The target is a phage protein.

Target sequence: MIQKFVDAWTKNRDLIQSWLEPICLYCDYSDIVKATVKAIALEATGDYGDPKPDFENIHEINDGDYQGTLVYVIPEVGYQPSEYWYVRVWYGSCCGCDTLQGEQMGSKEDCIKGVMTLSLHIVQQMRKMGGDEV

Starting minibinder sequence: QSAALRAELESLKEPRSVAEIESLLKTKVNEKRARRAARREYHQMLKDPSYSKKAKAQARALIKEYKALNKENKIVRSQLRKNLVAALAQ

This is the structural model for those sequences.
């Protein structure tokens, strides 16, 4: 768990909600990840030791077909990013097995609550990629 | 990427009300979900020895087709969500 990212989420919770609420009934996991990473980027300076994640260049890798795992890879902002982060998001093929689909079957008020919970779980599971063994 | 996708994206430049955009989004989300559910069923057919080679070949072709259609569907839904945000801001 990257505490600085969770702190950024907590500080910007209302802003994340304002971005997601208009689209919550229709959004994809990628929209939730982007809003989450955008909030993190607001709190990063971009200096060495405080890299800014590039919410405009998030890579989605689908390890599945009709259900499976989405892997989001987030580079730092810059010409040749030296730091990357990742998060895994499981998805299902029906309302009982896909969390986002289940949240989108309810009212808009219930949907945004579930989407914000998903955003929190996403930020809590983000990890620094690959810097191992530099 | 396809001519159909380009035509659909061009059509989305026409002004639409919030209600019209939400109706289109609901339709596209339902299409995405239906294709994903169908792909799950076709994958189950591939595991079932009671289906012929011909039936399984057709299932594999439909899986491929539905994946491609949902890739384009995702692009359309992304644009519709942008349009929705813009319409709500007016």
């Amino acid at each position: 768990m990257i505490q600085k990212f969770v702190d950024a989420w907590t500080k910007n919770r209302d802003l994340i909600q304002s971005w997601l609420e208009p689209i919550c009934l229709y959004c994809d996991y990628s929209d939730i990840v982007k809003a989450t990473v955008k909030a993190i980027a607001l709190e990063a300076t971009g200096d060495y030791g405080d890299p800014k994640p590039d919410f405009e260049n998030i890579h989605e890798i689908n390890d599945g077909d009709y259900q499976g795992t989405l892997v989001y890879v987030i580079p730092e902002v810059g010409y040749q990013p030296s730091e990357y982060w990742y998060v895994r998001v499981w998805y299902g093929s029906c309302c009982g097995c896909d969390t986002l689909q289940g949240e989108q079957m309810g009212s808009k008020e219930d949907c945004i609550k579930g989407v914000m919970t998903l955003s929190l779980h996403i930020v809590q599971q983000m990890r620094k990629m690959g810097g191992d063994e530099v | 990427q396809s001519a159909a996708l380009r035509a659909e994206l061009e059509s989305l430049k026409e002004p639409r009300s919030v209600a019209e955009i939400e109706s289109l989004l609901k339709t596209k989300v339902n299409e995405k979900r239906a294709r994903r559910a169908a792909r799950r069923e076709y994958h189950q057919m591939l595991k079932d020895p009671s289906y012929s080679k011909k039936a399984k070949a057709q299932a594999r072709a439909l899986i491929k087709e539905y994946k491609a259609l949902n890739k384009e569907n995702k692009i359309v839904r992304s644009q519709l969500r942008k349009n929705l945000v813009a319409a709500l801001a007016q």

Every structure and binding outcome described here is computed rather than measured.

## Variant 1: His43

Q: In the binder's second helix, His43 hydrogen-bonds to the target's Asp65 and rests against both that residue and Tyr66. What happens with serine in place of His43?

A: The variant is a far poorer predicted binder, so the starting design remains the incumbent, the best design so far and the base for the next mutation. Ser43 still touches target Tyr66 but not Asp65, the binder shifts, and its Lys67 no longer lies against Asp65. Serine is probably too short to fill the space histidine occupies.

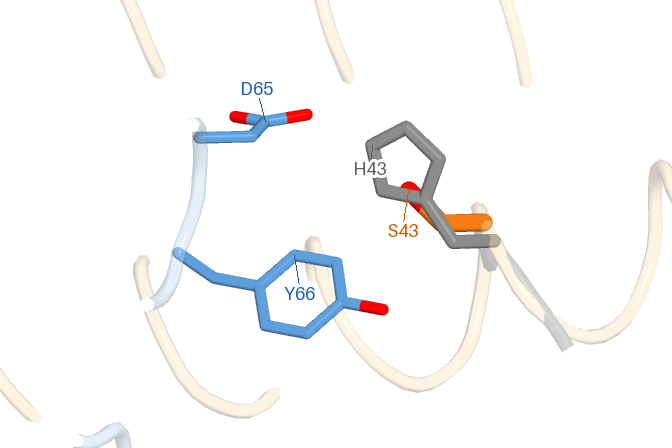
Serine (orange) in place of the binder's His43 (gray), with target Asp65 and Tyr66 in blue. Dashes in these pictures mark polar contacts in a single prediction; the discussion ignores those that don't recur across predictions.

## Variant 2: Arg39

Q: Binder Arg39, in the second helix, forms a salt bridge with target Asp65 and a hydrogen bond to its backbone. How does tyrosine in place of Arg39 fare?

A: It gives a much poorer predicted binder, and the incumbent stays. Tyr39 lies against target Asp65 and Tyr66 without arginine's polar bonds. A rigid ring tipped with a hydroxyl may fit awkwardly against this target loop.

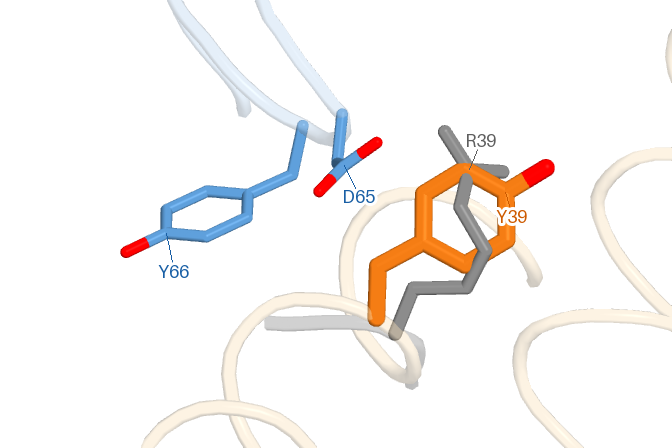
Tyrosine in place of Arg39, beside target Asp65 and Tyr66.

## Variant 3: Leu84

Q: From the binder's third helix, Leu84 leans on Tyr26 in a target loop. What does methionine in place of Leu84 do?

A: The result is a far poorer predicted binder, and the mutation is dropped. The complex cannot be modelled reliably, so the new contacts are unknown. Leucine's compact, branched shape may suit the tyrosine ring better than a flexible chain does.

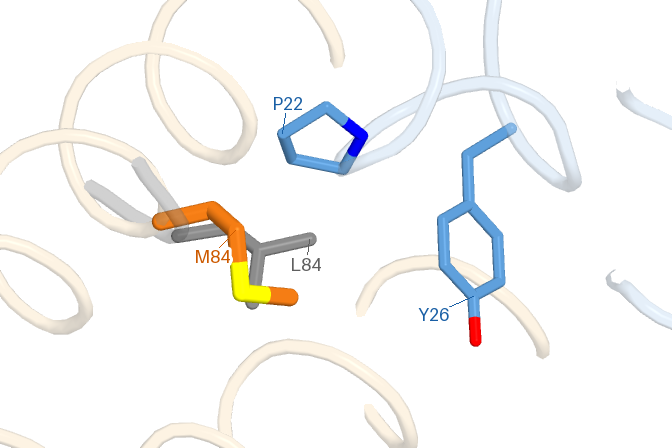
Methionine in place of Leu84, overlaid on the incumbent's pose near target Pro22 and Tyr26.

## Variant 4: Arg36

Q: Arg36, in the binder's second helix, lies along the target's Tyr66, Tyr91 and Ser93. What follows from proline in place of Arg36?

A: A much poorer predicted binder follows, and arginine is kept. The variant finds no dependable position on the target. Proline lacks the backbone amide hydrogen that a helix relies on, so it probably distorts the helix while also removing a long contact surface.

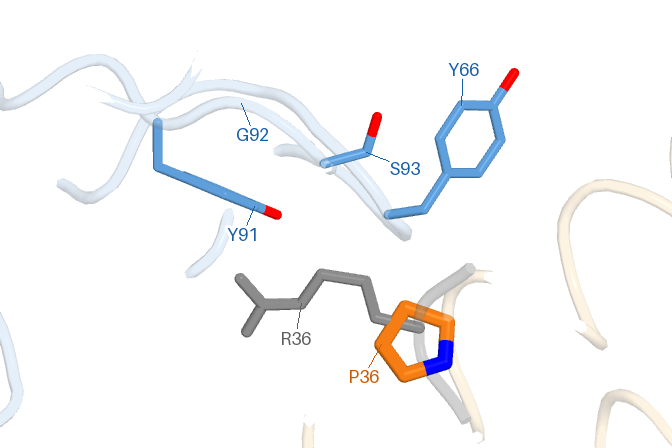
Proline in place of Arg36, with target Tyr66, Tyr91, Gly92 and Ser93.

## Variant 5: Lys74

Q: A salt bridge joins Lys74, in the binder's third helix, to Glu60 on a target strand. What is the effect of isoleucine in place of Lys74?

A: The incumbent holds, as this is a far poorer predicted binder. Where the variant sits is uncertain. Isoleucine cannot pair with a carboxylate, which suggests that the lost salt bridge helps to position the helix.

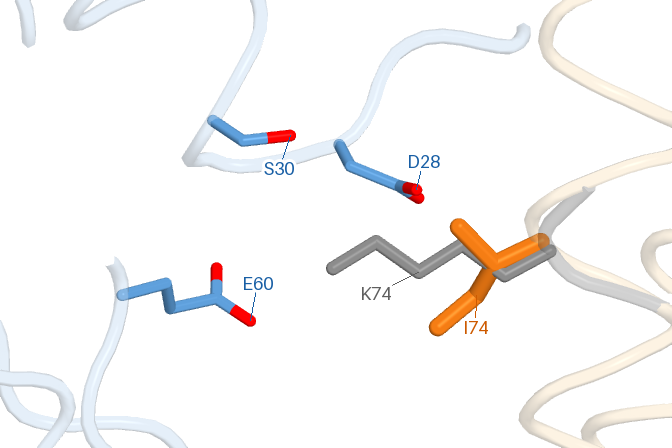
Isoleucine in place of Lys74, superimposed on the incumbent's pose with target Asp28, Ser30 and Glu60.

## Variant 6: Glu22

Q: The binder's Glu22, in the second helix, touches target Tyr26. How does the design respond to isoleucine in place of Glu22?

A: It becomes a much poorer predicted binder, so glutamate stays. No trustworthy arrangement of the complex emerges. Isoleucine branches close to the backbone and may meet the ring less comfortably, but the original contact does little to explain so large a loss.

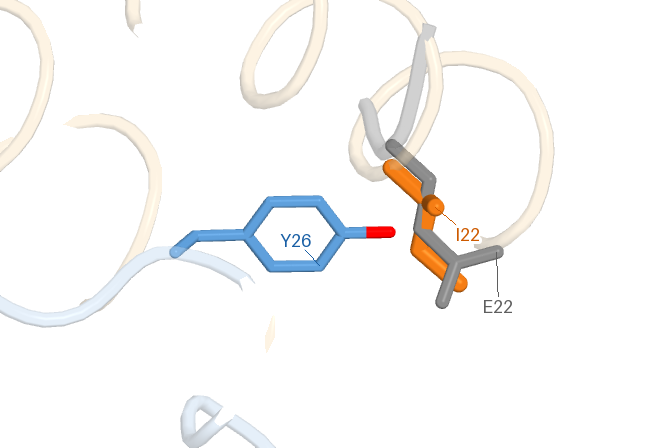
Isoleucine in place of Glu22, set on the incumbent's pose beside target Tyr26.

## Variant 7: Arg81

Q: Arg81, in the binder's third helix, forms salt bridges with target Asp28 and Asp31. It also hydrogen-bonds to the target's backbone at Tyr26 and nestles against Ile23, Cys27 and Asp31. What comes of tyrosine in place of Arg81?

A: This variant is a far poorer predicted binder and is discarded. Its placement on the target is unresolved. Tyrosine offers bulk and a hydroxyl but no positive charge, which the target's aspartates probably require.

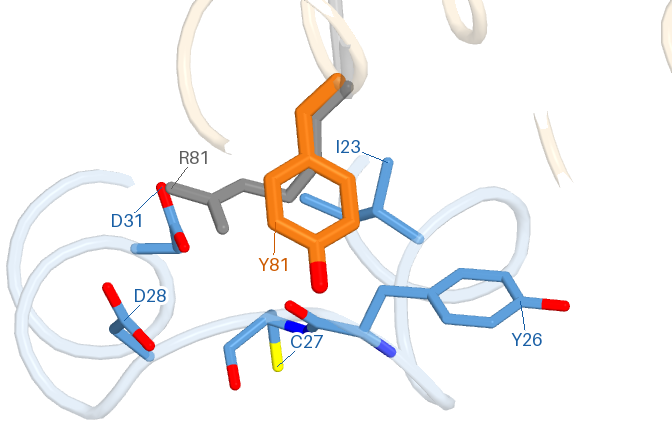
Tyrosine in place of Arg81, overlaid on the incumbent's pose among target Ile23, Tyr26, Cys27, Asp28 and Asp31.

## Variant 8: Lys67

Q: Binder Lys67 reaches from the third helix to lie against target Asp65 in a salt bridge. What about glutamate in place of Lys67?

A: Reversing the charge makes a much poorer predicted binder, and lysine is retained. Glu67 has no consistent contact with the target. The likely cause is that attraction to Asp65 gives way to repulsion between carboxylates.

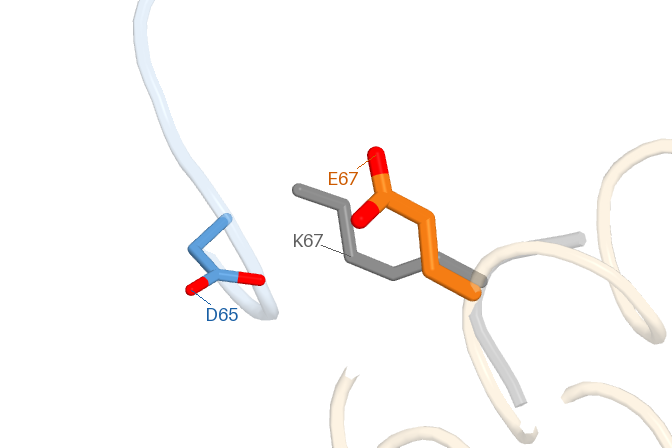
Glutamate in place of Lys67, with target Asp65.

## Variant 9: Arg81

Q: Binder Arg81 pairs with target Asp28 and Asp31 while touching the less polar Ile23 and Cys27. How does phenylalanine in place of Arg81 compare?

A: It is a far poorer predicted binder than the incumbent, which stands. The model cannot place it with any certainty. A nonpolar ring supplies neither salt bridges nor a backbone hydrogen bond, and hydrophobic surface apparently cannot make up for them.

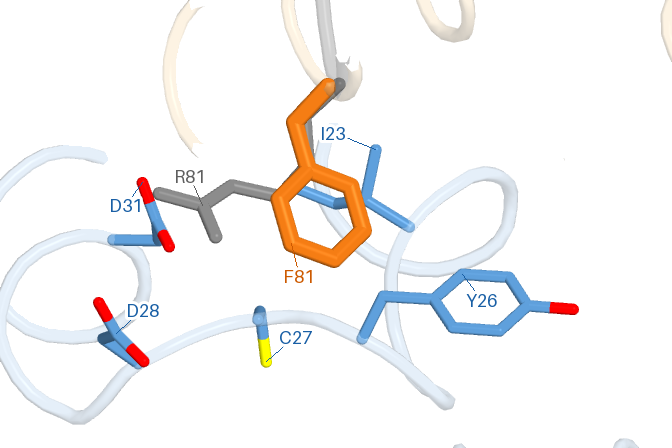
Phenylalanine in place of Arg81, superimposed on the incumbent's pose with target Ile23, Tyr26, Cys27, Asp28 and Asp31.

## Variant 10: Leu25

Q: Leu25, in the binder's second helix, sits against target Tyr26. Does methionine in place of Leu25 change the prediction?

A: Yes, the variant is a much poorer predicted binder and is set aside. It has no well-defined binding position. Both side chains are hydrophobic, so the fit against Tyr26 probably depends on shape as well.

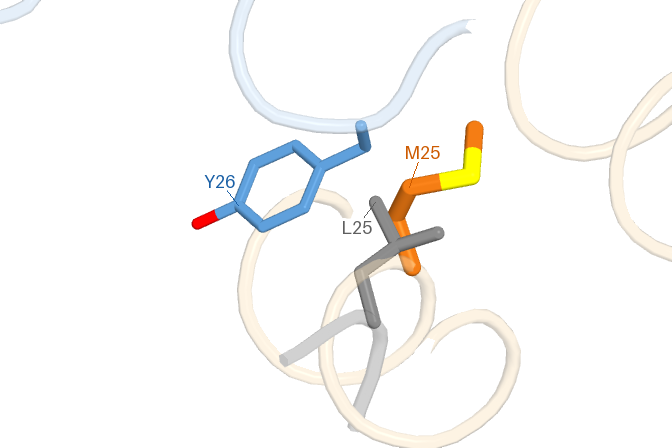
Methionine in place of Leu25, with target Tyr26.

## Variant 11: Arg77

Q: Arg77, in the binder's third helix, makes a salt bridge with target Asp28. What results from histidine in place of Arg77?

A: The mutation yields a far poorer predicted binder, leaving the incumbent unchanged. The modelled complex is too uncertain to read for contacts. Histidine is shorter and mostly uncharged at neutral pH, so it is unlikely to sustain the salt bridge.

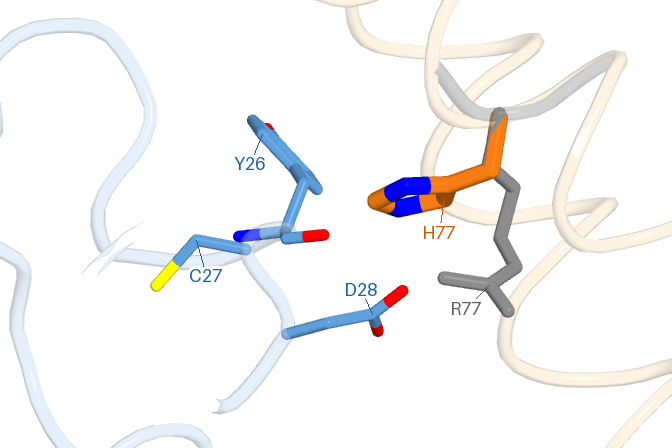
Histidine in place of Arg77, set on the incumbent's pose near target Tyr26, Cys27 and Asp28.

## Variant 12: Arg39

Q: The binder's Arg39 holds target Asp65 through a salt bridge and a backbone hydrogen bond. What happens with methionine in place of Arg39?

A: This is a better predicted binder, and it becomes the incumbent. Met39 rests on target Asp65 and Tyr66, while binder His43 keeps its hydrogen bond to Asp65 but no longer presses against it. The salt bridge at position 39 is evidently dispensable. A slender, flexible chain may settle against this loop in a way that tyrosine cannot.

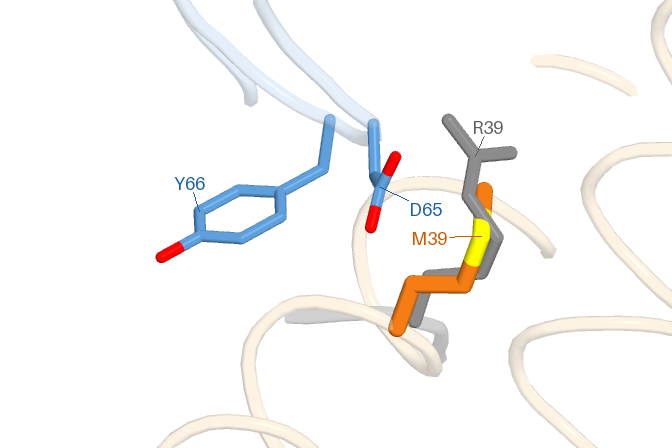
Methionine in place of Arg39, beside target Asp65 and Tyr66.

## Variant 13: Arg33

Q: In the incumbent, now carrying Met39, the second helix's Arg33 faces a target helix, touching Gln101 and hydrogen-bonding to Gln104. How does histidine in place of Arg33 fare?

A: It is about as good a predicted binder as the incumbent and is not adopted. His33 still touches target Gln101 and now hydrogen-bonds to it instead of Gln104. The new bond may offset the old, and these neutral partners seem not to need a positive charge.

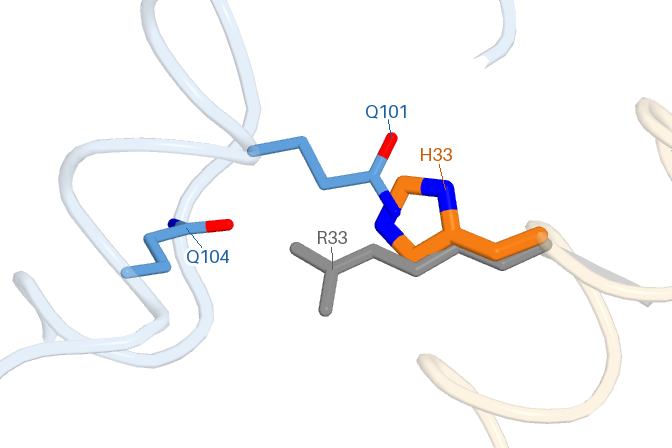
Histidine in place of Arg33, with target Gln101 and Gln104.

## Variant 14: Arg81

Q: Binder Arg81 links the target's Asp28, Asp31 and Tyr26 backbone, alongside Ile23 and Cys27. What does leucine in place of Arg81 do?

A: It produces a much poorer predicted binder, so arginine remains. No convincing docked structure results. With leucine faring like tyrosine and phenylalanine, the common problem appears to be the loss of arginine's charged, hydrogen-bonding tip.

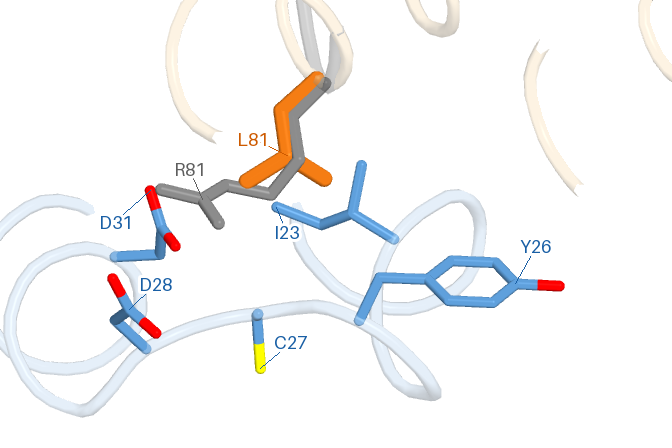
Leucine in place of Arg81, overlaid on the incumbent's pose among target Ile23, Tyr26, Cys27, Asp28 and Asp31.

## Variant 15: Leu88

Q: Near the end of the binder's third helix, Leu88 touches target Pro22. What is the effect of tryptophan in place of Leu88?

A: As a predicted binder the variant is roughly level with the incumbent, which is kept. Trp88 preserves the Pro22 contact, and binder Leu84 gains one with target Ile23. This position probably lies at the rim of the interface, where a large ring has room but adds little.

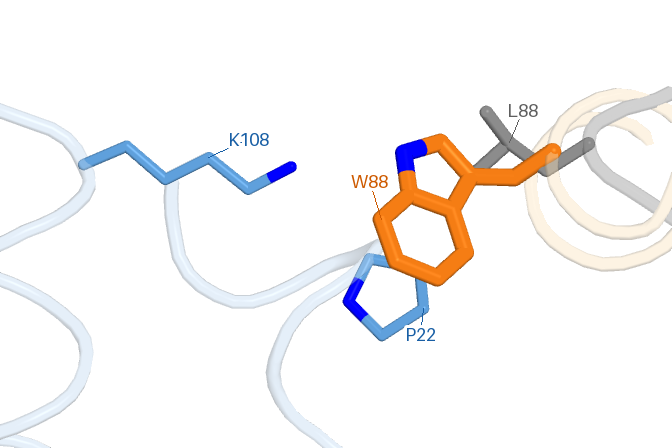
Tryptophan in place of Leu88, with target Pro22 and Lys108.

## Variant 16: Met39

Q: The binder's Met39 lies across target Asp65 and Tyr66. How does phenylalanine in place of Met39 compare?

A: The variant is a poorer predicted binder, and methionine stays. Phe39 touches the same target residues, and binder His43 again presses against Asp65, so the contacts alone do not explain the loss. Together with the tyrosine result, it suggests that a stiff ring suits this spot less well than a flexible chain.

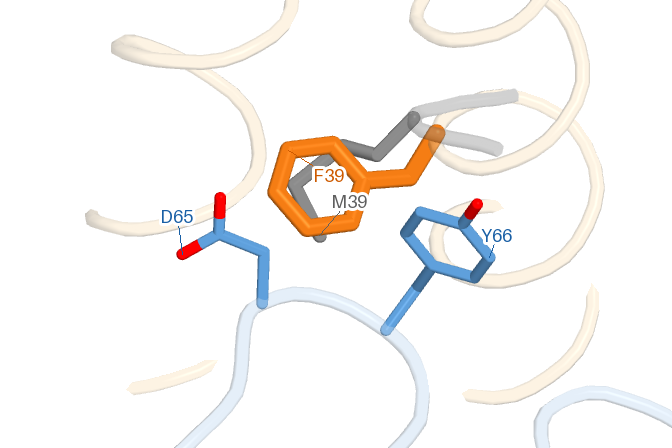
Phenylalanine in place of Met39, beside target Asp65 and Tyr66.

## Variant 17: Leu25

Q: Binder Leu25 meets the target's aromatic Tyr26. What follows from phenylalanine in place of Leu25?

A: Leucine is retained, because the variant is a far poorer predicted binder. Its position on the target cannot be pinned down. The larger ring may crowd the site, and the similar result with methionine points to a preference for leucine's particular shape.

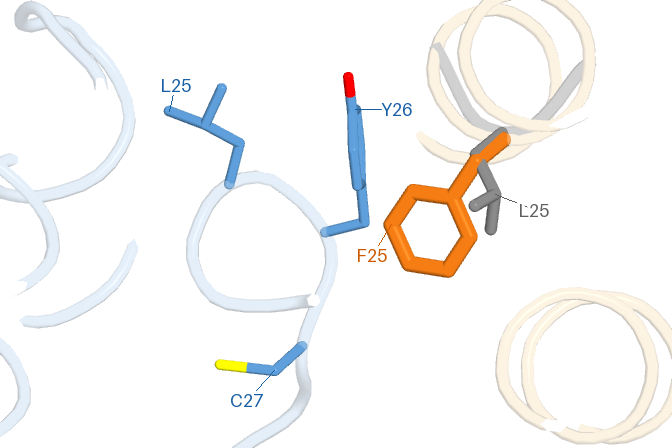
Phenylalanine in place of the binder's Leu25, superimposed on the incumbent's pose with the target's own Leu25, Tyr26 and Cys27.

## Variant 18: Leu84

Q: Binder Leu84 still leans on target Tyr26. What does methionine in place of Leu84 do now that the incumbent carries Met39?

A: Once again it makes a much poorer predicted binder and is dropped. Met84 only grazes target Pro22 and Ile23, and its contact with Tyr26 is gone. This supports the idea that leucine holds its nonpolar surface against that ring more effectively.

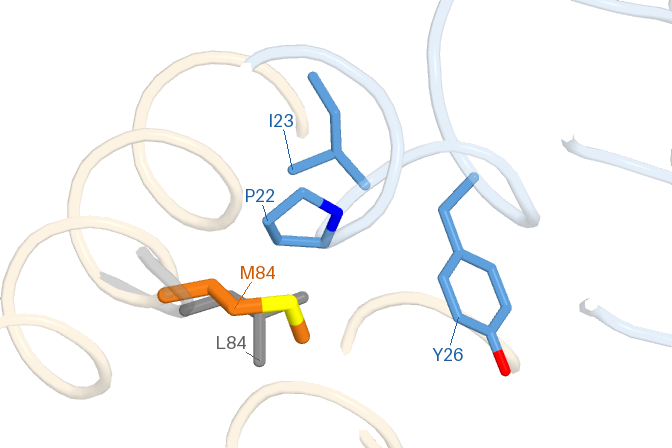
Methionine in place of Leu84, with target Pro22, Ile23 and Tyr26.

## Variant 19: Arg33

Q: Binder Arg33 rests on target Gln101 and hydrogen-bonds to Gln104. What comes of tyrosine in place of Arg33?

A: A better predicted binder emerges and takes over as the incumbent. Tyr33 keeps both interactions. Elsewhere, binder Val29 now touches target Tyr26 and binder Arg40 settles against target Ser93, while binder His43 loses its hydrogen bond to target Asp65 and binder Leu88 leaves target Pro22. Tyrosine may succeed by combining a broad, rigid face with the reach to Gln104 that histidine lacks, though the changes elsewhere could also contribute.

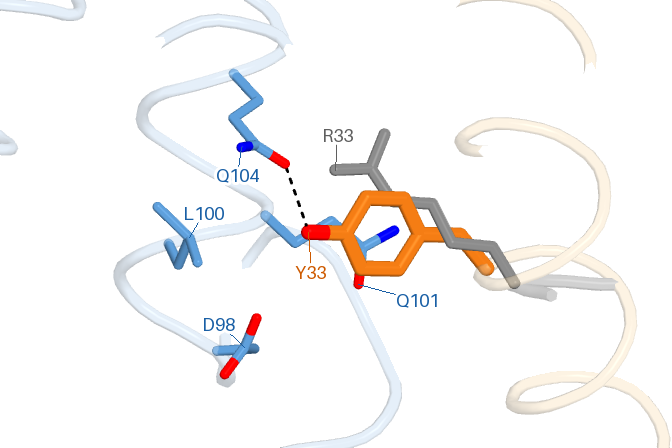
Tyrosine in place of Arg33, with target Asp98, Leu100, Gln101 and Gln104.

## The final design

The best design is variant 19, which carries methionine in place of Arg39 and tyrosine in place of Arg33. It is a far better predicted binder than the starting design, and its interface is modelled with confidence.

Final sequence: QSAALRAELESLKEPRSVAEIESLLKTKVNEKYARRAAMREYHQMLKDPSYSKKAKAQARALIKEYKALNKENKIVRSQLRKNLVAALAQ

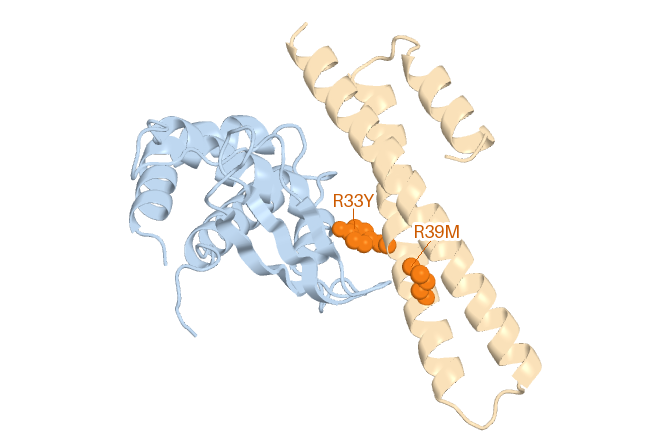
The final complex, with the target in pale blue, the binder in pale orange and the mutated side chains, Tyr33 and Met39, as orange spheres.

## What this target wants

The predictions favor long, positively charged side chains along the binder's third helix, facing the target's acidic residues: Lys67 to Asp65, Lys74 to Glu60, Arg77 to Asp28, and Arg81 to Asp28 and Asp31. Every replacement tried at these positions is a far poorer predicted binder. Binder Lys32 also pairs with target Asp28, though no variant tests it.

Around target Tyr26, the predictions favor keeping the binder's Leu25, Leu84 and Glu22, apparently for their shape. At the target loop holding Asp65 and Tyr66, they favor flexible methionine at binder position 39 and histidine over serine at 43. Binder Arg36, tested only against proline, ends up against target Tyr66 and Tyr91, with a hydrogen bond to the Gly92 backbone and a salt bridge to Asp98. Facing target Gln101 and Gln104, tyrosine is the best residue tried at binder position 33, offering both a ring and a hydrogen bond. Binder position 88 accepts leucine or tryptophan about equally.

The changes to avoid in the binder, according to these predictions, are removing or reversing the third helix's interface charges, putting proline at 36 or a ring at 39, shortening His43 to serine, and assuming that any hydrophobic side chain will serve beside the target's Tyr26.